Substitutions in a minibinder against a DUF1877 family protein

The target was a DUF1877 family protein from Bacillales.

Target sequence: MGMCGNYMIANDEMIDSWIAGTIDLYEVELKEEDMLDIDKTWQAIPYTLCGELMDGEPPFCYVVPLLTDQAVEFGEFGAFYLHSEQVKAAYEAIANMSESALKEKYHFPTLVENDVYPLHEGDEAEGFFAYMFHHFQSIQAFFKRAAEKEKGLIFYIS

Starting binder sequence: SYGPRPDDEELDAQAKRGLVQSHVKRAAERLDDERVKERFRRIADEGDWAELMEAYRELRRLLAA

Predicted starting complex, target first:
């Protein structure tokens, strides 16, 4: 089983209850439309947007929110949360980001030098960008839905 | 098409350790006690997987208090 990034839409009250330990996320029923799987792009995207994996600069760090001060124990690697105002800030930052705008931030040699998961010897700059951008577009649509619903997100790796 | 990337046992293991290492090292800096911070830094750099995971869980508890 690989290591894929996953989002769930959750309202702020549910997130606060989860942080407080008064609900168990394993028991919450989730609609398929409130979930997104970005495959193995969860390192490449924050490296491209922020220059680092964890704790990058807001609002771009919220896009793949590996935030050490917003983590909760869950599964093997924990989970991370965003409240609705952070989701809105992230969406506003990426809503109009074109393929060319993302490509200007994309530096394949840097990703290779930093051993960004899941790069391997056979990957080429154009193909890997297309892979990353495909999932970035899914993130744009997902954050739009979450922001329009005025909800937060939970992110975890599985 | 951009279908799922195949799993790779070695890459996946490296990514798992790197993620938890990075988390422990960054989060430990929010503690007040320098001796405690240094212990977490050492575990992140030198600990085995069990030690690293135990450090991660302990660190979460300390920061929640």
């Amino acid at each position: 089983m690989g290591m894929c990034g996953n989002y769930m839409i959750a309202n702020d009250e549910m997130i606060d209850s989860w942080i407080a330990g008064t609900i168990d996320l394993y028991e919450v029923e989730l609609k398929e439309e409130d979930m997104l799987d970005i495959d193995k792009t969860w390192q490449a995207i924050p490296y491209t947007l922020c220059g680092e994996l964890m704790d990058g600069e807001p609002p771009f760090c919220y896009v793949v929110p590996l935030l050490t001060d917003q983590a909760v124990e869950f599964g093997e690697f924990g989970a991370f949360y965003l409240h609705s105002e952070q989701v809105k800030a992230a969406y506003e930052a990426i809503a109009n980001m074109s393929e060319s705008a993302l490509k200007e931030k994309y530096h394949f040699p840097t990703l290779v030098e930093n051993d960004v998961y899941p790069l391997h010897e056979g990957d080429e700059a154009e193909g890997f960008f297309a892979y990353m951008f495909h999932h970035f577009q899914s993130i744009q649509a997902f954050f739009k839905r979450a922001a329009e619903k005025e909800k937060g997100l939970i992110f975890y790796i599985s | 098409s951009y279908g799922p990337r195949p799993d790779d046992e070695e890459l996946d293991a490296q990514a798992k350790r790197g993620l938890v290492q990075s988390h422990v090292k960054r989060a430990a800096e929010r503690l007040d006690d320098e001796r405690v911070k240094e212990r977490f830094r050492r575990i992140a750099d030198e600990g085995d997987w069990a030690e690293l995971m135990e450090a991660y869980r302990e660190l979460r508890r300390l920061l929640a208090a």

All structures and binding effects described here were computed, and none was measured.

Candidate 1. P6R+D7E+M53L changed binder D7, which held target M1, G2 and K40, and two residues that grazed target K40 and E76. Predicted affinity fell sharply from the start. Binder R6 gained a backbone hydrogen bond to target K40, but R5 lost its own, and E7 lacked the salt bridge there. The longer acid may have misplaced its charge.

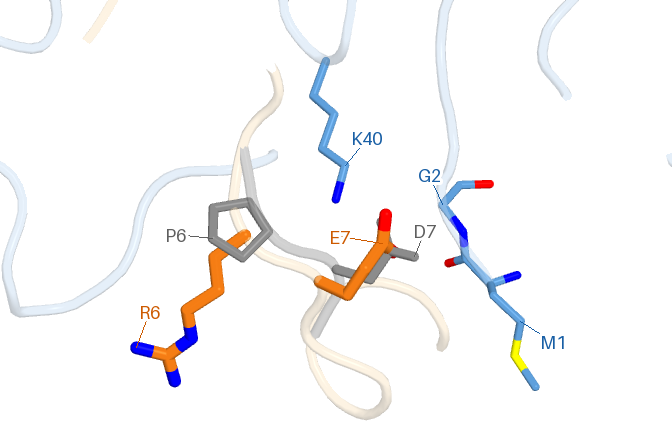
D7E and P6R near target M1, G2 and K40, with old side chains gray, new ones orange and target residues blue. Only one of the repeated predictions is pictured each time, with dashes for its possible hydrogen bonds; the text goes by what most predictions agree on, which may be fewer bonds.

Candidate 2. G18Q+R26K replaced a glycine without steady contacts and an arginine that touched target E52, M54 and D55. Predicted affinity rose, making this the best design so far, and both substitutions were carried forward. Q18 hydrogen-bonded to target Q43 and the N114 and D115 backbones, while K26 kept the salt bridge to target E52. The new bonds plausibly helped, though neither substitution was tested alone.

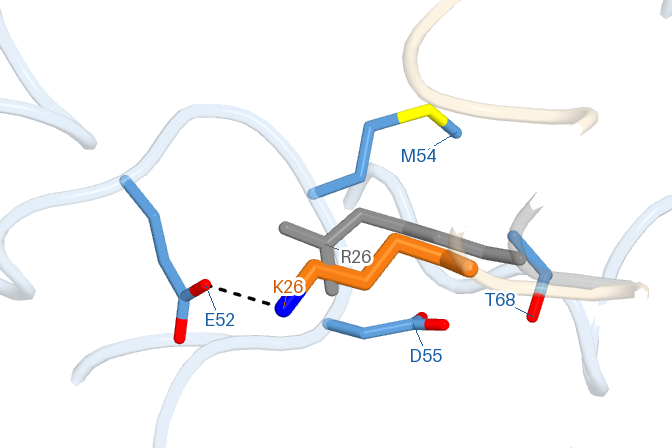
R26K beside target E52, M54 and D55.

Candidate 3. L11W+D12I+K16L altered first-helix residues that touched target G2, M3, F77 and Y117. Predicted affinity fell steeply, and the binder could not be placed reliably. Isoleucine cannot reproduce aspartate's side-chain hydrogen bonds, which may have contributed.

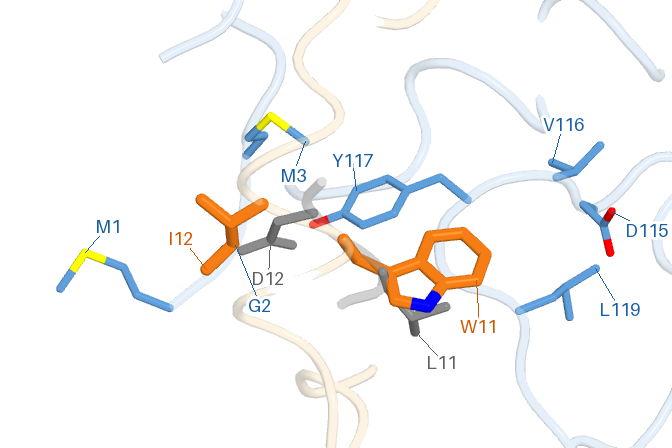
D12I and L11W near target G2, M3 and Y117.

Candidate 4. In L19M+R30M, the leucine had rested on target W42, F77 and I157, and the arginine had hydrogen-bonded to target T68 beside D69. A large fall in predicted affinity followed. M19 kept the same partners, whereas M30 hardly reached the target, suggesting that this polar patch needed a charged or hydrogen-bonding group.

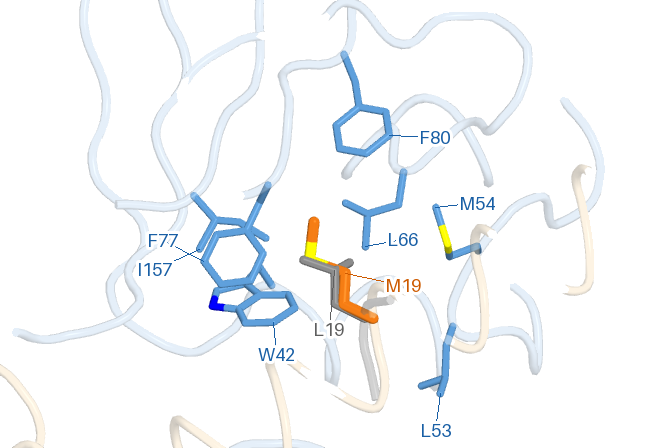
L19M among target W42, F77 and I157.

Candidate 5. P4N+R30K exchanged a loop proline that brushed target D39 and the arginine bonded to target T68. Predicted affinity was essentially unchanged, and neither substitution was kept. N4 made no lasting contact, while K30 bonded to target T68 and formed salt bridges with D55 and D69. Lysine appeared to be a workable replacement here.

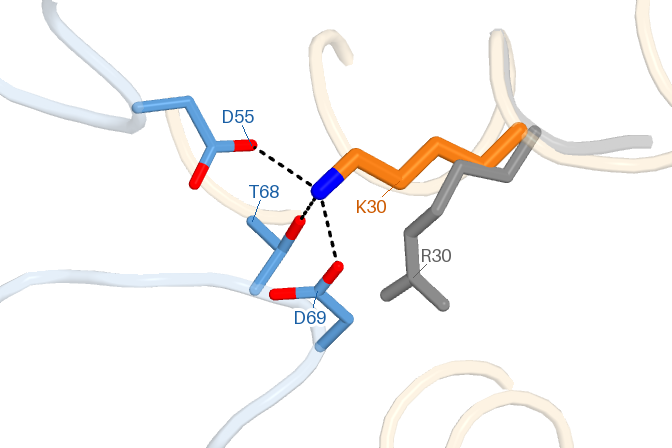
R30K beside target D55, T68 and D69.

Candidate 6. Y2F+R5Y+L11Y changed binder Y2, against target H134, and L11, against target Y117, along with R5, which bonded to target D39, K40, P118, H120 and D123. Predicted affinity fell. Y11 gained contacts, but F2 had no steady partner and Y5 replaced the salt bridge to target D123 with a hydrogen bond. Extra aromatic packing perhaps could not offset the lost charge.

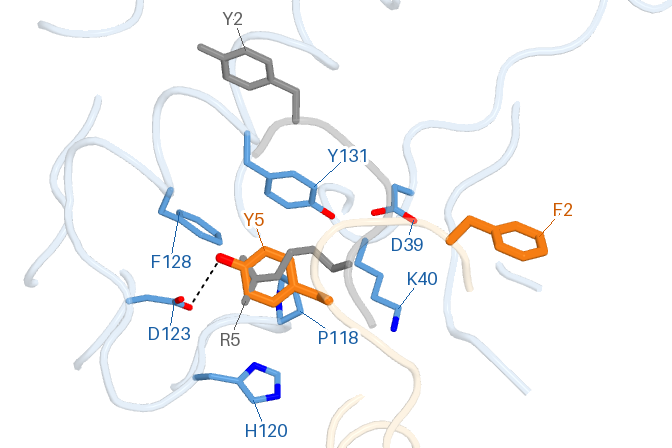
R5Y and Y2F near target K40, P118, D123 and Y131.

Candidate 7. L19F+H23F replaced the leucine against target W42, F77 and I157 and the histidine against target M54, T68 and F80. Predicted affinity held level, so the pair was not adopted. F19 additionally reached target M54 and F80, and F23 reached target A71. Contacts lost at binder Q14 and A15 may have cancelled any benefit.

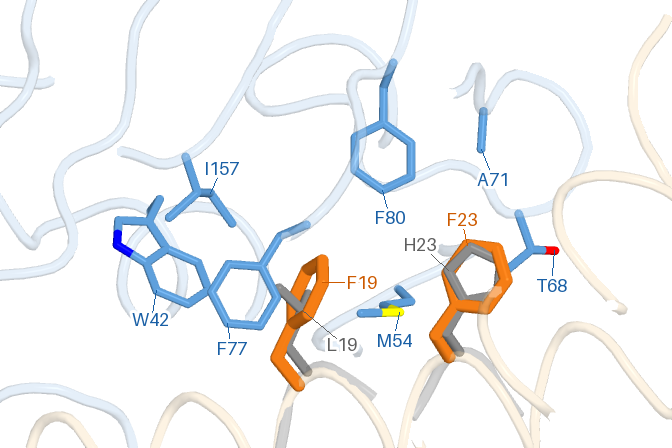
L19F and H23F among target W42, M54, T68 and F80.

Candidate 8. A15N+L19I+S22A altered first-helix residues lying on target W42, M54, F77, Y117 and I157. Predicted affinity dropped far below that of the best design so far. Binder N15 bonded to target Q43 while Q18 lost that bond, I19 no longer reached target I157, and A22 only grazed target M54. Thinner packing and disturbed hydrogen bonding probably shared the blame.

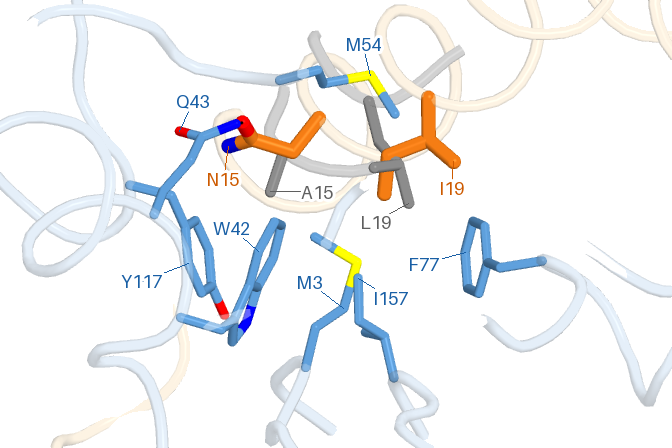
L19I and A15N near target W42, Q43, F77 and I157.

Candidate 9. D7E+Q18F lengthened the aspartate paired with target K40 and replaced the glutamine bonded to target Q43, N114 and D115. The fall in predicted affinity was large, and no trustworthy binding arrangement emerged. Disturbing two polar attachments at once was a possible cause.

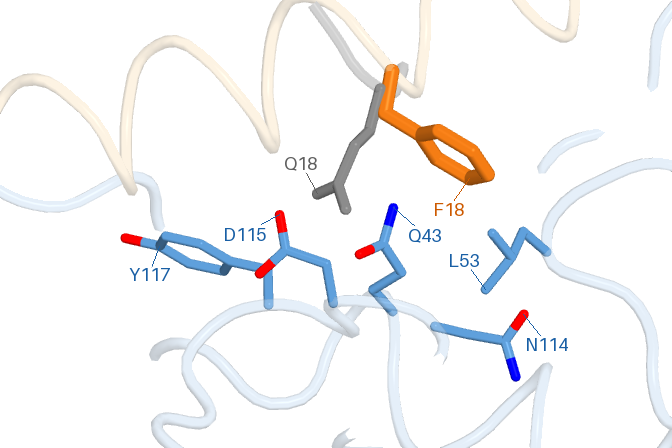
Q18F beside target Q43, N114 and D115.

Candidate 10. A15W+K16Q+V20T changed the alanine against target W42 and Y117 and two residues resting on target F77. Predicted affinity fell heavily. The modelled complex was too uncertain to show why, although tryptophan may have been too bulky for alanine's place.

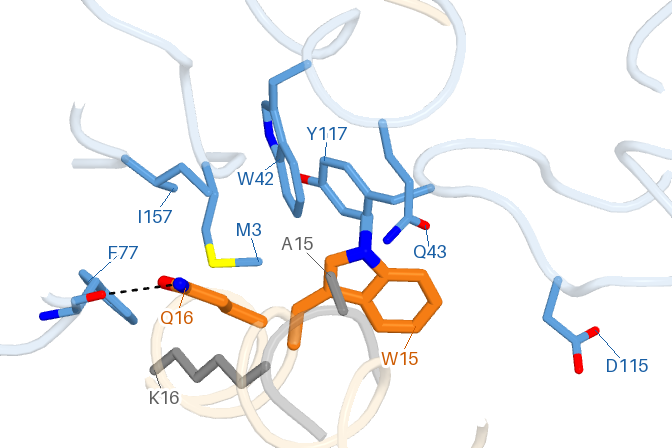
A15W and K16Q near target M3, W42, F77 and Y117.

Candidate 11. Y2D+Q18N removed the ring against target H134 and shortened the amide bonded to target Q43, N114 and D115. Predicted affinity declined. D2 made only glancing contact, and N18 kept just the bond to the target D115 backbone, presumably for lack of reach.

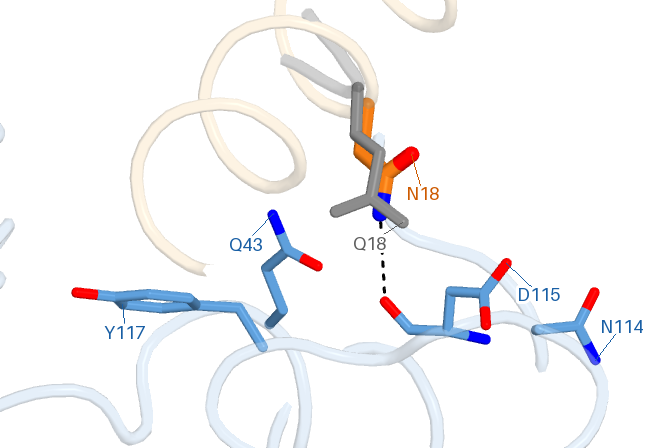
Q18N beside target Q43, N114 and D115.

Candidate 12. P6D+R30I replaced a proline that skimmed target K40 and the arginine at target T68 and D69. Predicted affinity fell sharply. D6 remained peripheral, I30 lost the hydrogen bonds, and binder R60 lost its salt bridge to target E73. A hydrocarbon side chain seemed poorly suited to the polar patch around target D69.

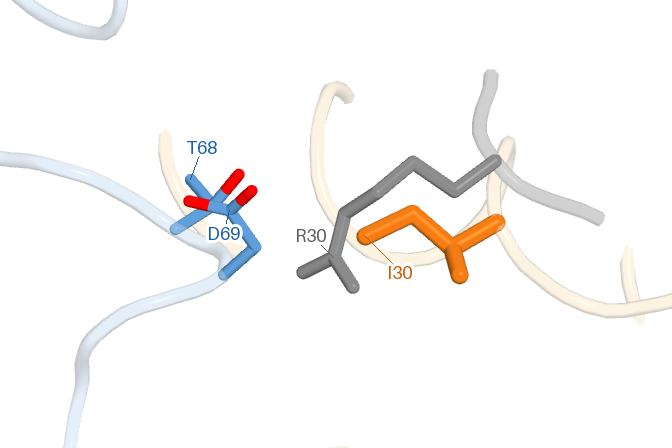
R30I beside target T68 and D69.

Candidate 13. In D7N+D12E+Q18Y, the aspartates had bonded to target G2, K40 and Y117, and the glutamine to target Q43, N114 and D115. Predicted affinity went down steeply. N7 lost steady contact, E12 lost the hydrogen bond to target Y117, and Y18 merely leaned on target L53. The combined loss of polar bonds was the likely cause.

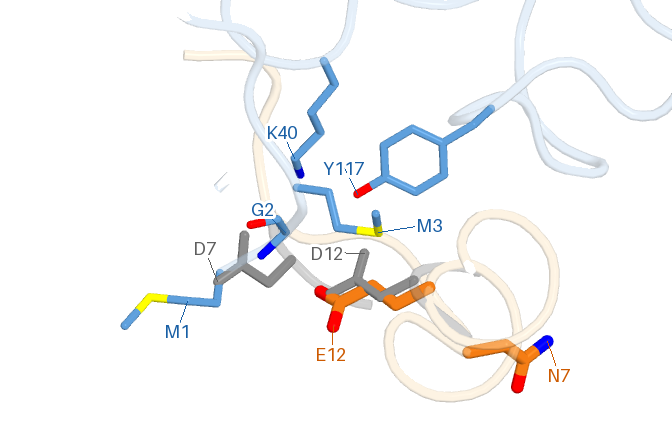
D12E and D7N near target G2, K40 and Y117.

Candidate 14. Q14H+A15F changed a glutamine bonded to the target D115 backbone and the alanine against target W42 and Y117. Predicted affinity fell. H14 still bonded to target D115, but F15 lay on target D115 and Y117 without touching W42. Changed contacts at binder L11 and S22 suggested that the added bulk had shifted the helix.

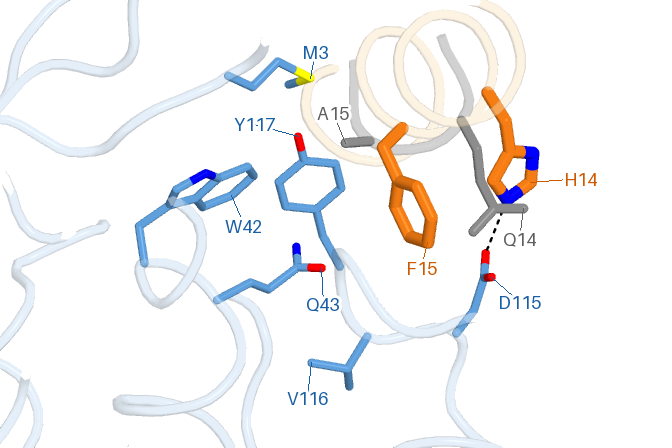
A15F and Q14H near target W42, D115 and Y117.

Candidate 15. S22L+A27S replaced small residues touching target M54 and T68, respectively. The result was a fall in predicted affinity. L22 added target L53, but S27 scarcely met target T68, and binder Q14 and Q18 lost their bonds to target D115. Those losses may have outweighed the new packing.

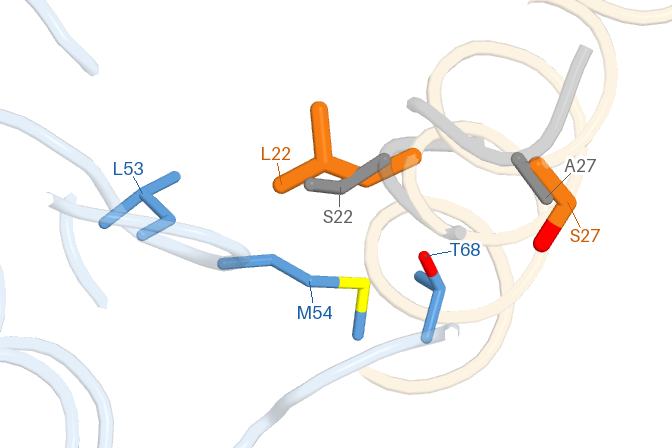
S22L and A27S beside target L53, M54 and T68.

Candidate 16. R5K+L11K+R30E changed the arginines bonded around target D123 and T68 and the leucine on target Y117. Predicted affinity fell a long way. K5 kept its salt bridge but lost the hydrogen bonds, K11 bonded to the target L119 backbone, and E30 had no stable contact. Target D55 and D69 probably repelled the glutamate.

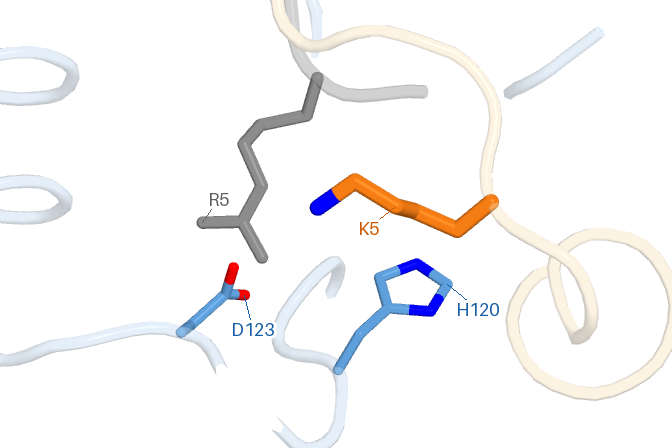
R5K near target H120 and D123, with the old binder overlaid on the new pose.

Candidate 17. R5Q+A15V replaced the arginine spanning target D39, K40, P118 and D123 and the alanine on target W42 and Y117. Predicted affinity decreased. V15 added contact with target M3, but Q5 only brushed the surface, probably lacking the length and charge to hold arginine's partners.

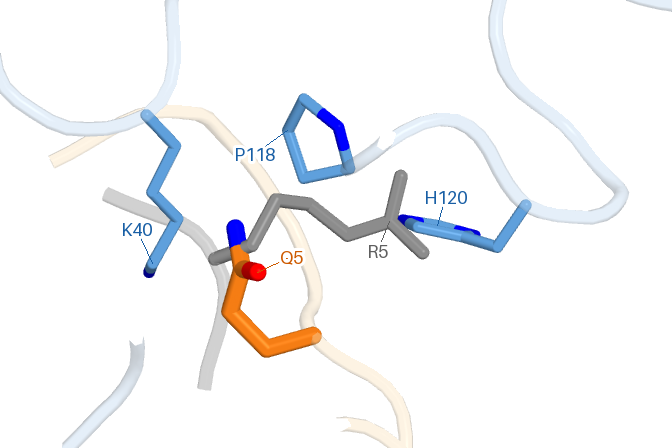
R5Q near target K40, P118 and H120, with the old binder overlaid on the new pose.

Candidate 18. L19F+R30K+Y56M changed the leucine on target W42, F77 and I157, the arginine at target T68, and a third-helix tyrosine bonded to the target F77 backbone. Predicted affinity rose, and all three were carried forward in the best design so far. F19 added target M54, L66 and F80, K30 formed salt bridges with target D55 and D69, and M56 lay against target F77. Fuller packing and charge pairing may have worked together, since F19 and K30 had each brought no gain in other combinations and Y56M was never isolated.

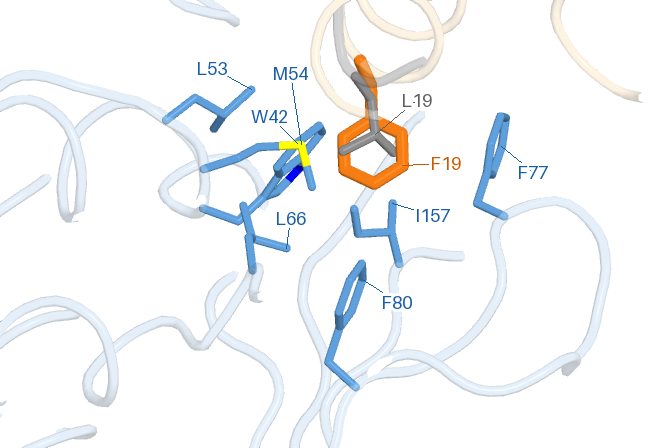
L19F among target W42, M54, L66, F77, F80 and I157.

Candidate 19. A15Y+R57A+R60Q replaced the alanine on target Y117 and two third-helix arginines, the first grazing target E73 and the second forming a salt bridge with it. Predicted affinity fell relative to candidate 18. Y15 spread over target D115 to Y117, A57 touched target E73, and Q60 retained only target A71. Binder R61 took over the salt bridge, but V20 and S22 lost their packing, perhaps because tyrosine displaced the first helix.

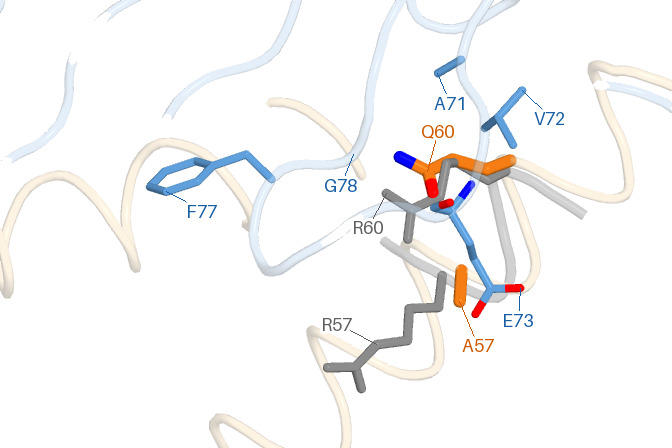
R60Q and R57A near target A71, V72 and E73.

The best design overall was candidate 18, which carried G18Q+L19F+R26K+R30K+Y56M and had higher predicted affinity than the start, with a confidently modelled interface.

Final binder sequence: SYGPRPDDEELDAQAKRQFVQSHVKKAAEKLDDERVKERFRRIADEGDWAELMEAMRELRRLLAA

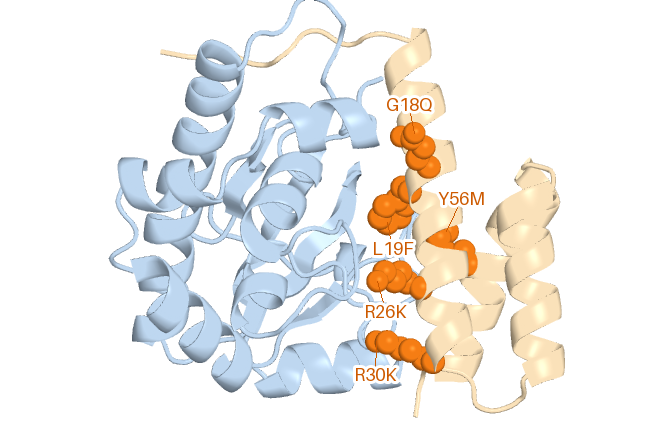
The whole final complex, with the target pale blue, the binder pale orange and side chains that differ from the start as orange spheres.

Because substitutions always came in groups, preferences at single positions remained inferences. The predictions favored a first helix with a hydrophobic center: binder F19 among target W42, M54, L66, F77, F80 and I157, supported at target F77 by binder V20 and third-helix M56. They favored positive side chains at binder positions 26, 30 and 60, facing target E52, D55, D69 and E73. Toward the binder's N-terminus, they favored R5 for target D123 and nearby backbone groups, and the short acids D7 and D12 for target G2, K40 and Y117. Glutamine suited binder position 18, although its bonds did not persist in the final model.

The predictions disfavored combinations that enlarged binder A15, put a nonpolar or acidic residue at position 30 or an aromatic one at position 18, or replaced R5, D7 or D12, even with a side chain of the same charge.